# Shaping a nanobody against an HhH-GPD protein

Our target is an HhH-GPD domain-containing protein from a Hydrogenothermaceae bacterium. The site is a largely hydrophobic patch of helices, bordered by loops that offer backbone groups for hydrogen bonding.

Here is the target: MEDLVSLPGVGRKTASVVLGNYFNIPSIAVDTHVNRVSRRLGLTSEEKTDKIEFELMKIIPKDEWIFFSNSLILHGRYICKSKKPDCLNCDFNKLCPSKNLYL

And here is our starting nanobody: QVQLQESGGGLVQPGGSLRLSCAASGLTIRGYHMGWFRQAPGKEREFVAMIYSSGSITDYADSVKGRFTISRDNGKNTVYLQMDSLKPEDTAVYYCAAYNIIKHLLGSRGAEFSWGQGTQVTVSS

Residues are numbered sequentially along each chain, not by an antibody scheme. Every structure and outcome we discuss is a model's prediction, untested by experiment.

At the outset, the nanobody's CDR1 meets target L41 and I59, and CDR2 follows target G42 to S45 and reaches P97. CDR3 spreads over hydrophobic target residues, including I60, F67, F68, F92 and L95. Each step mutates the nanobody and compares it with the working design, the best we have so far.

## Step 1: Y52R/Y99S

We begin with Y52R in CDR2 and Y99S in CDR3, and the variant is predicted to bind far worse. The tyrosines rest against target P97 and L95 respectively, and without them the model cannot place the nanobody reliably. A charged chain and a small hydroxyl may be poor substitutes for rings on these nonpolar surfaces.

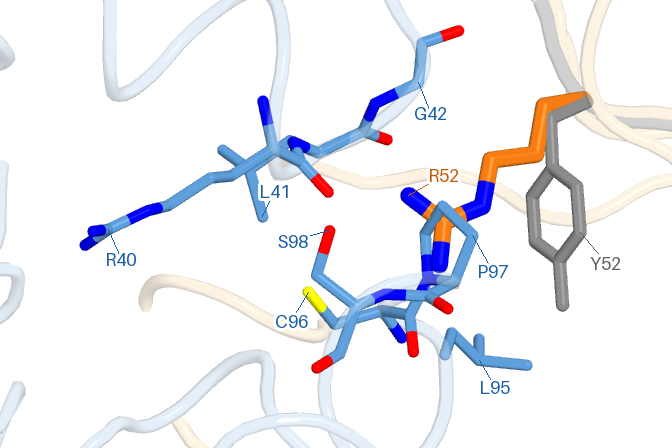
Y52R laid onto the earlier pose near target L41, G42, L95 and P97, with the old side chain gray, the new one orange and target residues blue. These views use one predicted model apiece and draw its polar contacts as dashes; the text goes by what most predictions agree on, which may be fewer bonds.

## Step 2: G31A/Y52D/I101M

G31A/Y52D/I101M, one mutation in each CDR, ranks far worse. Originally G31 grazes target I59, Y52 covers target P97 and I101 meets target L43; the variant has no dependable binding position. Aspartate beside a proline ring is a plausible culprit, but we cannot separate the three mutations.

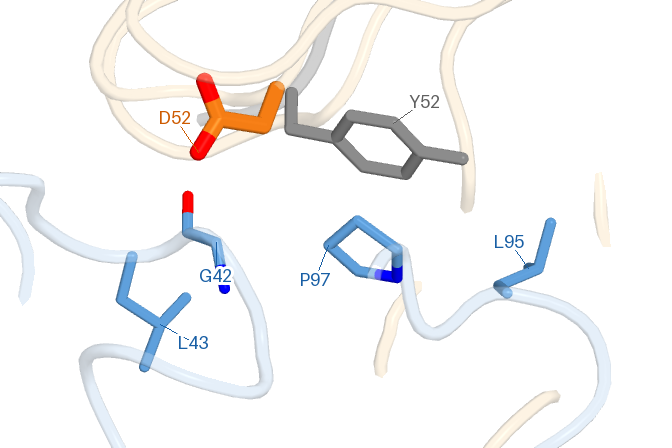
Y52D superimposed on the earlier pose, with target G42, L43, L95 and P97.

## Step 3: Y52T/L105P

With Y52T in CDR2 and L105P in CDR3, the nanobody is far less likely to bind, by the model. Its placement becomes uncertain. Threonine has less surface to offer target P97, while proline replaces a leucine touching target L41 and F92 and may distort the loop.

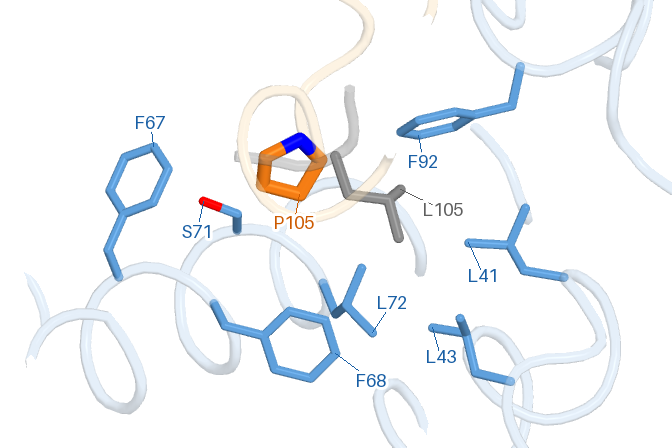
L105P among target L41, F68, L72 and F92.

## Step 4: I102W/L106G

The CDR3 pair I102W/L106G is predicted to be severely damaging, so we still hold the starting design. I102 lies against target L43, I59 and I60, and L106 against target E64, F67 and F68. No trustworthy complex emerges, perhaps because tryptophan crowds one spot while glycine empties the other.

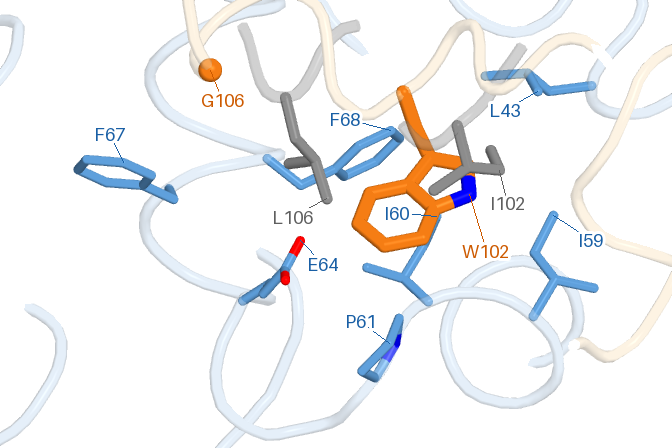
I102W and L106G beside target I59, I60, E64, F67 and F68.

## Step 5: H33Y/S54A

Next comes H33Y in CDR1 with S54A in CDR2, a pair that ranks far better and becomes the working design. Y33 keeps histidine's hydrogen bond to the backbone of target L41, and its larger ring also reaches target L95. A54 preserves the backbone hydrogen bond to target G42 and the contact with T44, and adds target S45.

Nearby, the binder's Y52 gains a hydrogen bond to the target L95 backbone and its I57 meets target G42, though its I102 leaves target L43. The benefit probably comes from a closer fit across these loops, but neither mutation can claim it alone.

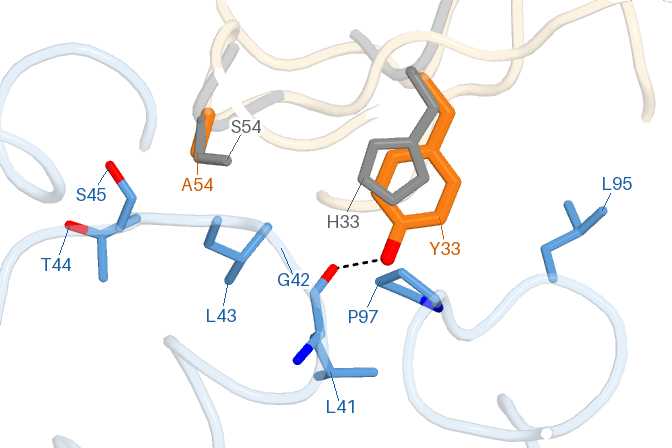
S54A and H33Y with target L41, G42, T44, S45 and L95.

## Step 6: Y33N/S53P

Y33N in CDR1 with S53P in CDR2 is predicted to be tolerated, ranking about level, and we do not keep it. N33 trades tyrosine's contacts for a hydrogen bond to the target L95 backbone, while the binder's Y52 loses its own bond there. P53 still touches target L43, but the backbone bond to target G42 goes, as we might expect of a residue with no amide hydrogen. The binder's I102 regains target L43, so gains and losses may cancel.

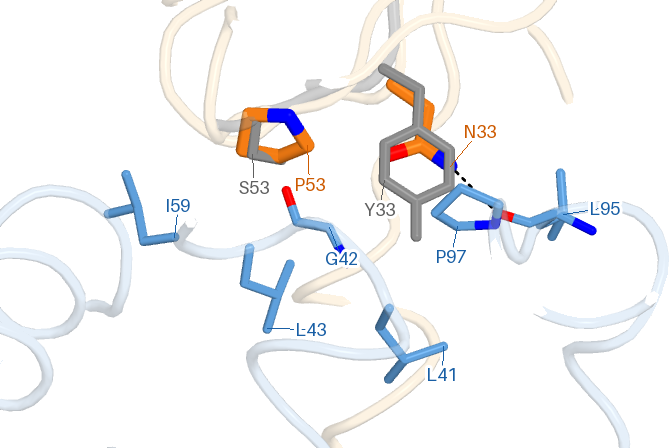
S53P and Y33N near target L41, G42, L43 and L95.

## Step 7: G31N/A54S

Combining G31N in CDR1 with A54S in CDR2 is far inferior by the score. N31 makes fuller contact with target I59 than glycine does, while the restored serine keeps target G42 and T44 but loses S45. That hints that alanine matters at 54, although such small contact changes hardly explain so large a drop, and asparagine may share the blame.

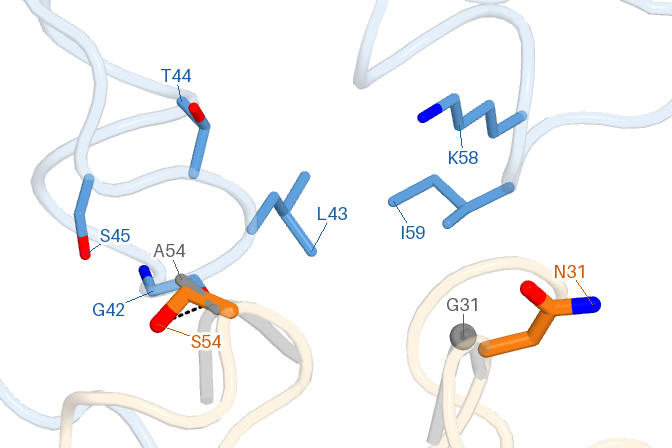
A54S and G31N alongside target G42, T44, S45 and I59.

## Step 8: G31L/Y52P

G31L in CDR1 with Y52P in CDR2 is predicted to bind much worse. L31 settles against target I59, and P52 still touches target G42 and P97, but tyrosine's hydrogen bond to the L95 backbone disappears. Binder S53 and S56 also lose their bonds to target G42 and S45. Proline may be unsettling CDR2, and a new salt bridge from binder D59 to target K99 does not rescue the design.

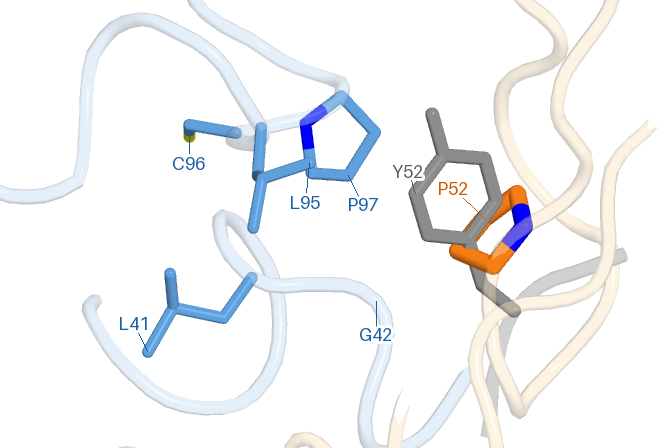
Y52P with target G42, L95 and P97.

## Step 9: I102A/K103I/L106N

Three CDR3 mutations, I102A/K103I/L106N, together rank far worse. Alanine gives up isoleucine's hold on target I59 and I60, only brushing I60 and E64. Position 103 has no lasting target contact either way. N106 stays against target F67 and F68 and hydrogen bonds to the F68 backbone, but leaves E64. Reduced hydrophobic coverage is a likely cost.

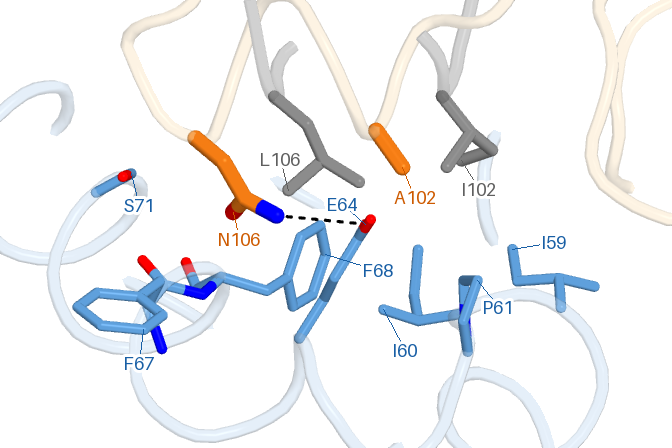
L106N and I102A near target I59, I60, E64, F67 and F68.

## Step 10: S53P/H104Q

Now S53P in CDR2 joins H104Q in CDR3; the pair is predicted to be advantageous, and we carry it forward. Q104 keeps histidine's contact with target F92, and its flexible, amide-tipped side chain brings a hydrogen bond to the target D91 backbone.

P53 again gives up the bond to target G42 while touching L43, and binder I102 replaces I101 against that leucine. Proline may stiffen CDR2 usefully, or the glutamine bond may supply the gain; neither is tested alone.

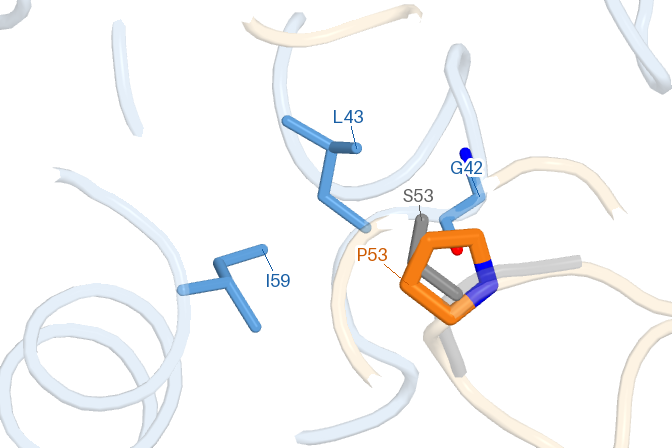
S53P beside target G42, L43 and I59.

## Step 11: G31S/L106Q

G31S in CDR1 with L106Q in CDR3 ranks about the same, and the working design stands. S31 touches target I59 and hydrogen bonds to its backbone. Q106 keeps target F67 but loses E64 and F68, and binder Q104 loses its bond to target D91. Binder Y99 and I101 gain target F92, which may help compensate. So a polar residue at 106 can be accommodated, at least in this company.

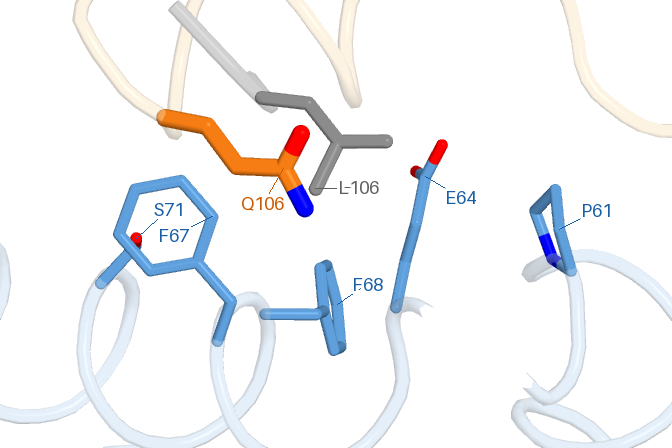
L106Q with target E64, F67 and F68.

## Step 12: Y33L/Y52F/L106F

Y33L/Y52F/L106F, spanning all three CDRs, makes binding much less likely, by the model. No reliable arrangement is found. Leucine and phenylalanine lack the hydroxyls of Y33 and Y52, which bond to the backbones of target L41 and L95. Losing those bonds may be the problem, or F106 may fit poorly beside target F67 and F68.

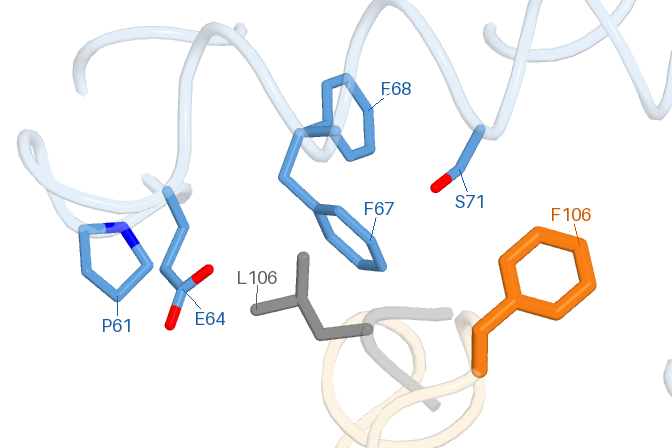
L106F overlaid on the earlier pose, near target E64, F67 and F68.

## Step 13: Q104L/L106Y

Within CDR3, Q104L/L106Y is inferior by the score. L104 touches target D91 and F92 but cannot make glutamine's hydrogen bond. Y106 gains a bond to target E64 and keeps F67, yet loses F68. Binder I102 also slips off target L43 and I59, and binder L105 off target L41, suggesting that the loop shifts to a poorer fit.

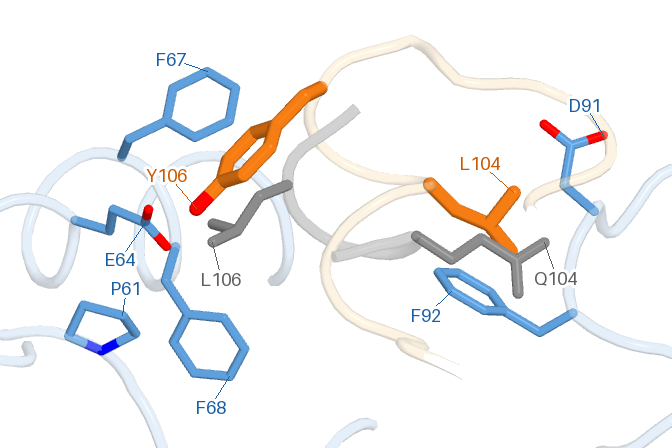
L106Y and Q104L with target E64, F67, F68, D91 and F92.

## Step 14: Y52H/L106N

Pairing Y52H in CDR2 with L106N in CDR3 is predicted to be very damaging. The model cannot settle on a complex. Histidine may be too short to cover target G42 and P97 while bonding to the L95 backbone, and asparagine offers target F67 and F68 less nonpolar surface than leucine.

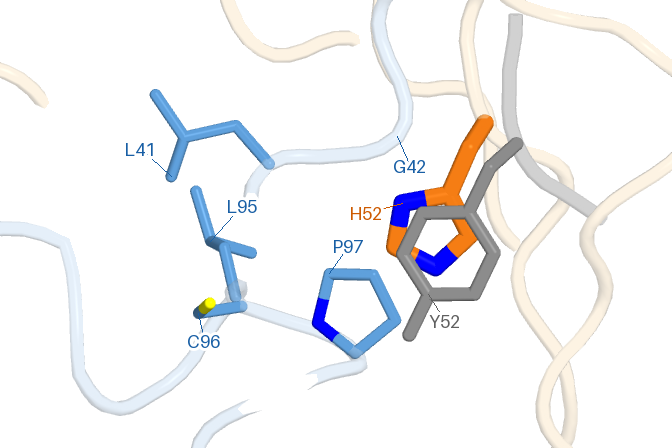
Y52H near target G42, L95 and P97.

## Step 15: Y33D/I102P/L105P

Y33D in CDR1 with I102P/L105P in CDR3 ranks far worse. The placement is again unreliable. Aspartate puts a charge where tyrosine meets target L41 and L95. The prolines replace residues covering target L43, I59, I60, L41 and F92, and could well bend CDR3 out of shape.

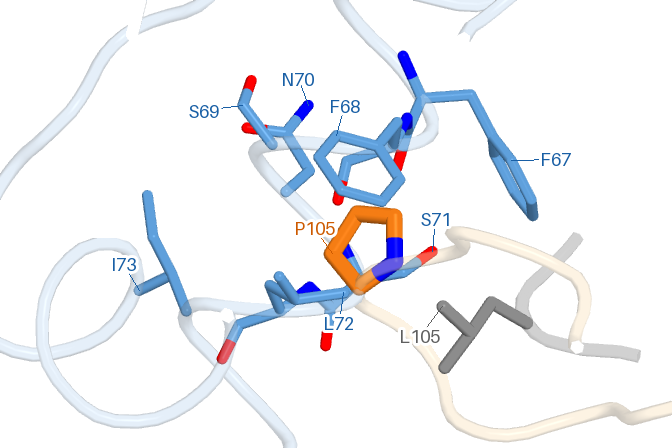
L105P placed on the earlier pose, with target F67, F68, S71 and L72.

## Step 16: Y99W/Q104L

With Y99W/Q104L in CDR3, the nanobody is predicted to bind far worse. Tryptophan touches target L95 just as tyrosine does. L104 keeps target F92 and reaches L95, but forfeits the bond to D91. Binder Y33 loses target L95, possibly displaced by its new neighbors. Both variants carrying Q104L fall behind, which is consistent with a useful glutamine bond.

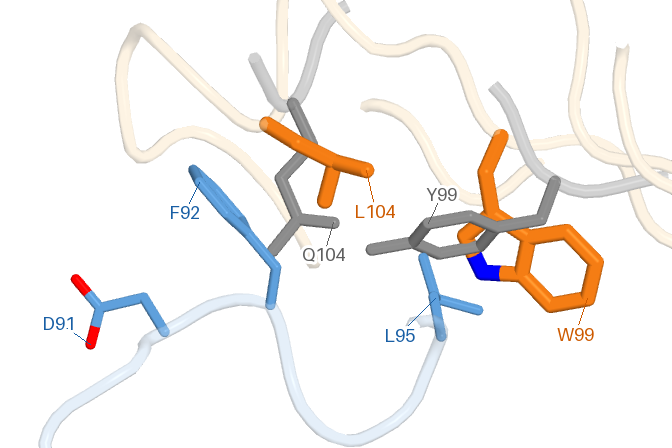
Q104L and Y99W around target D91, F92 and L95.

## Step 17: L105I/S108D/A111V

The CDR3 trio L105I/S108D/A111V is superior by the score and becomes the working design. I105 keeps leucine's contacts with target L41 and F92 and adds F68, so its different branching seems to suit this hydrophobic recess. Positions 108 and 111 make no persistent target contact before or after. Isoleucine is the visible explanation, but the other two could act through loop shape or charge.

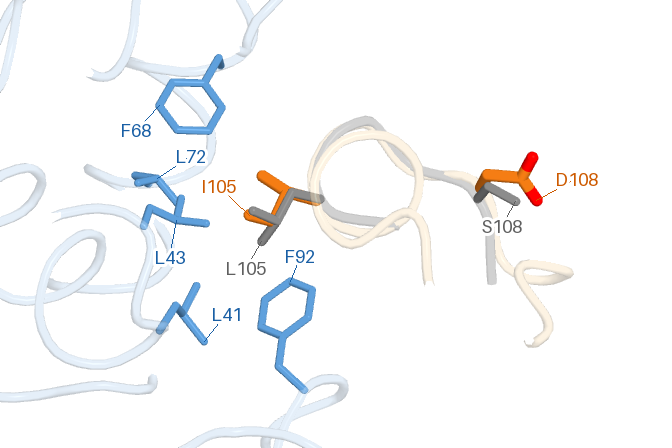
L105I and S108D, with target L41, F68, L72 and F92.

## Step 18: R30A/F113L

R30A in CDR1 with F113L in CDR3 is predicted to be neutral, and we leave it aside. Alanine removes a positive charge near target K58, but also gives up arginine's contact with that lysine and only skims I59. L113 has much less contact with target L95 than phenylalanine. Relief from repulsion may offset the lost surface.

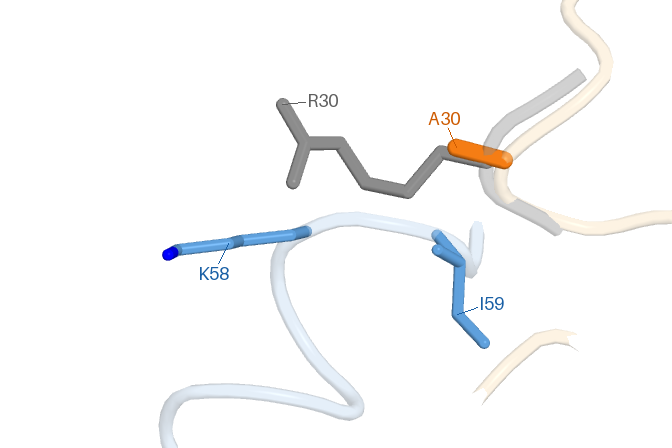
R30A beside target K58 and I59.

## Step 19: G31Y/A54D

G31Y in CDR1 with A54D in CDR2 ranks far worse and is not kept. The model finds no convincing placement. Tyrosine adds considerable bulk where glycine just reaches target I59, and aspartate brings charge where alanine sits close to target G42, T44 and S45. Either could disrupt the fit.

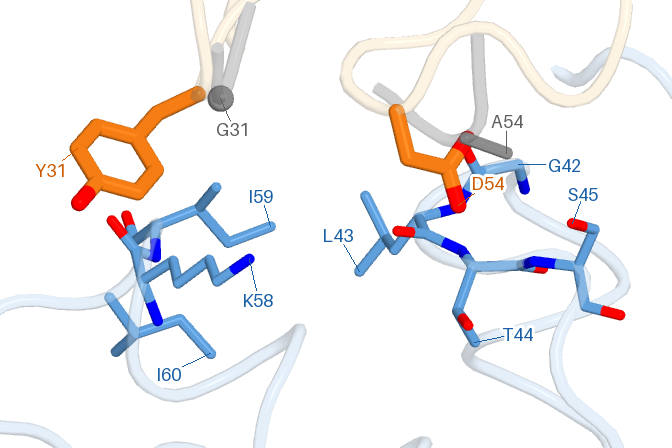
A54D and G31Y laid over the earlier pose, near target G42, T44, S45 and I59.

## What this target wants

The best design comes from step 17 and carries H33Y/S53P/S54A/H104Q/L105I/S108D/A111V. It ranks far better than the start, and its interface is predicted with confidence.

Its sequence is: QVQLQESGGGLVQPGGSLRLSCAASGLTIRGYYMGWFRQAPGKEREFVAMIYPAGSITDYADSVKGRFTISRDNGKNTVYLQMDSLKPEDTAVYYCAAYNIIKQILGDRGVEFSWGQGTQVTVSS

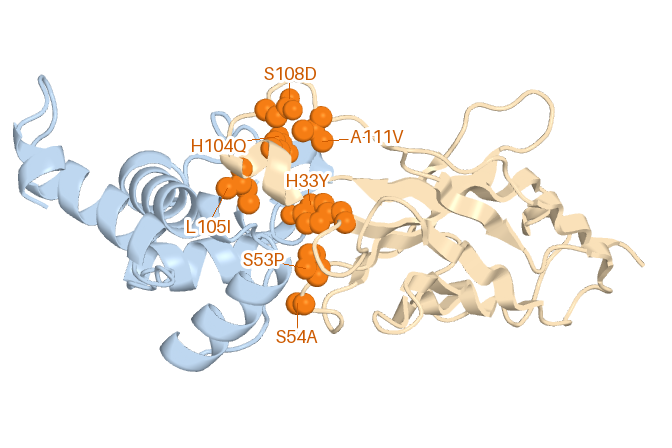
The final complex, with the target pale blue, the binder pale orange and side chains that differ from the start as orange spheres.

The predictions favor a hydrophobic CDR3. Binder I102 covers target L43, I59 and I60; I105 fits among target L41, F68 and F92; and L106 lies against target E64, F67 and F68. Binder I101 adds to the coverage of target F92, and Y99 and F113 meet target L95. Medium-sized aliphatic side chains are favored at 102, 105 and 106, though one variant tolerates glutamine at 106.

Around that core, the predictions favor hydrogen bonds to the target's backbone: binder Y33 to L41, Y52 to L95, A54 to G42 and Q104 to D91. Tyrosine at 52, which also covers target P97, looks especially worth keeping, since every variant replacing it ranks far worse. Small residues appear to suit binder positions 31 and 54, and proline is accommodated at 53.

The predictions argue against proline at binder positions 52, 102 and 105, aspartate at 33, 52 and 54, leucine at 104, and glycine, asparagine or an aromatic ring at 106. Because the mutations always come in groups, each of these preferences is an inference about what shares in the result.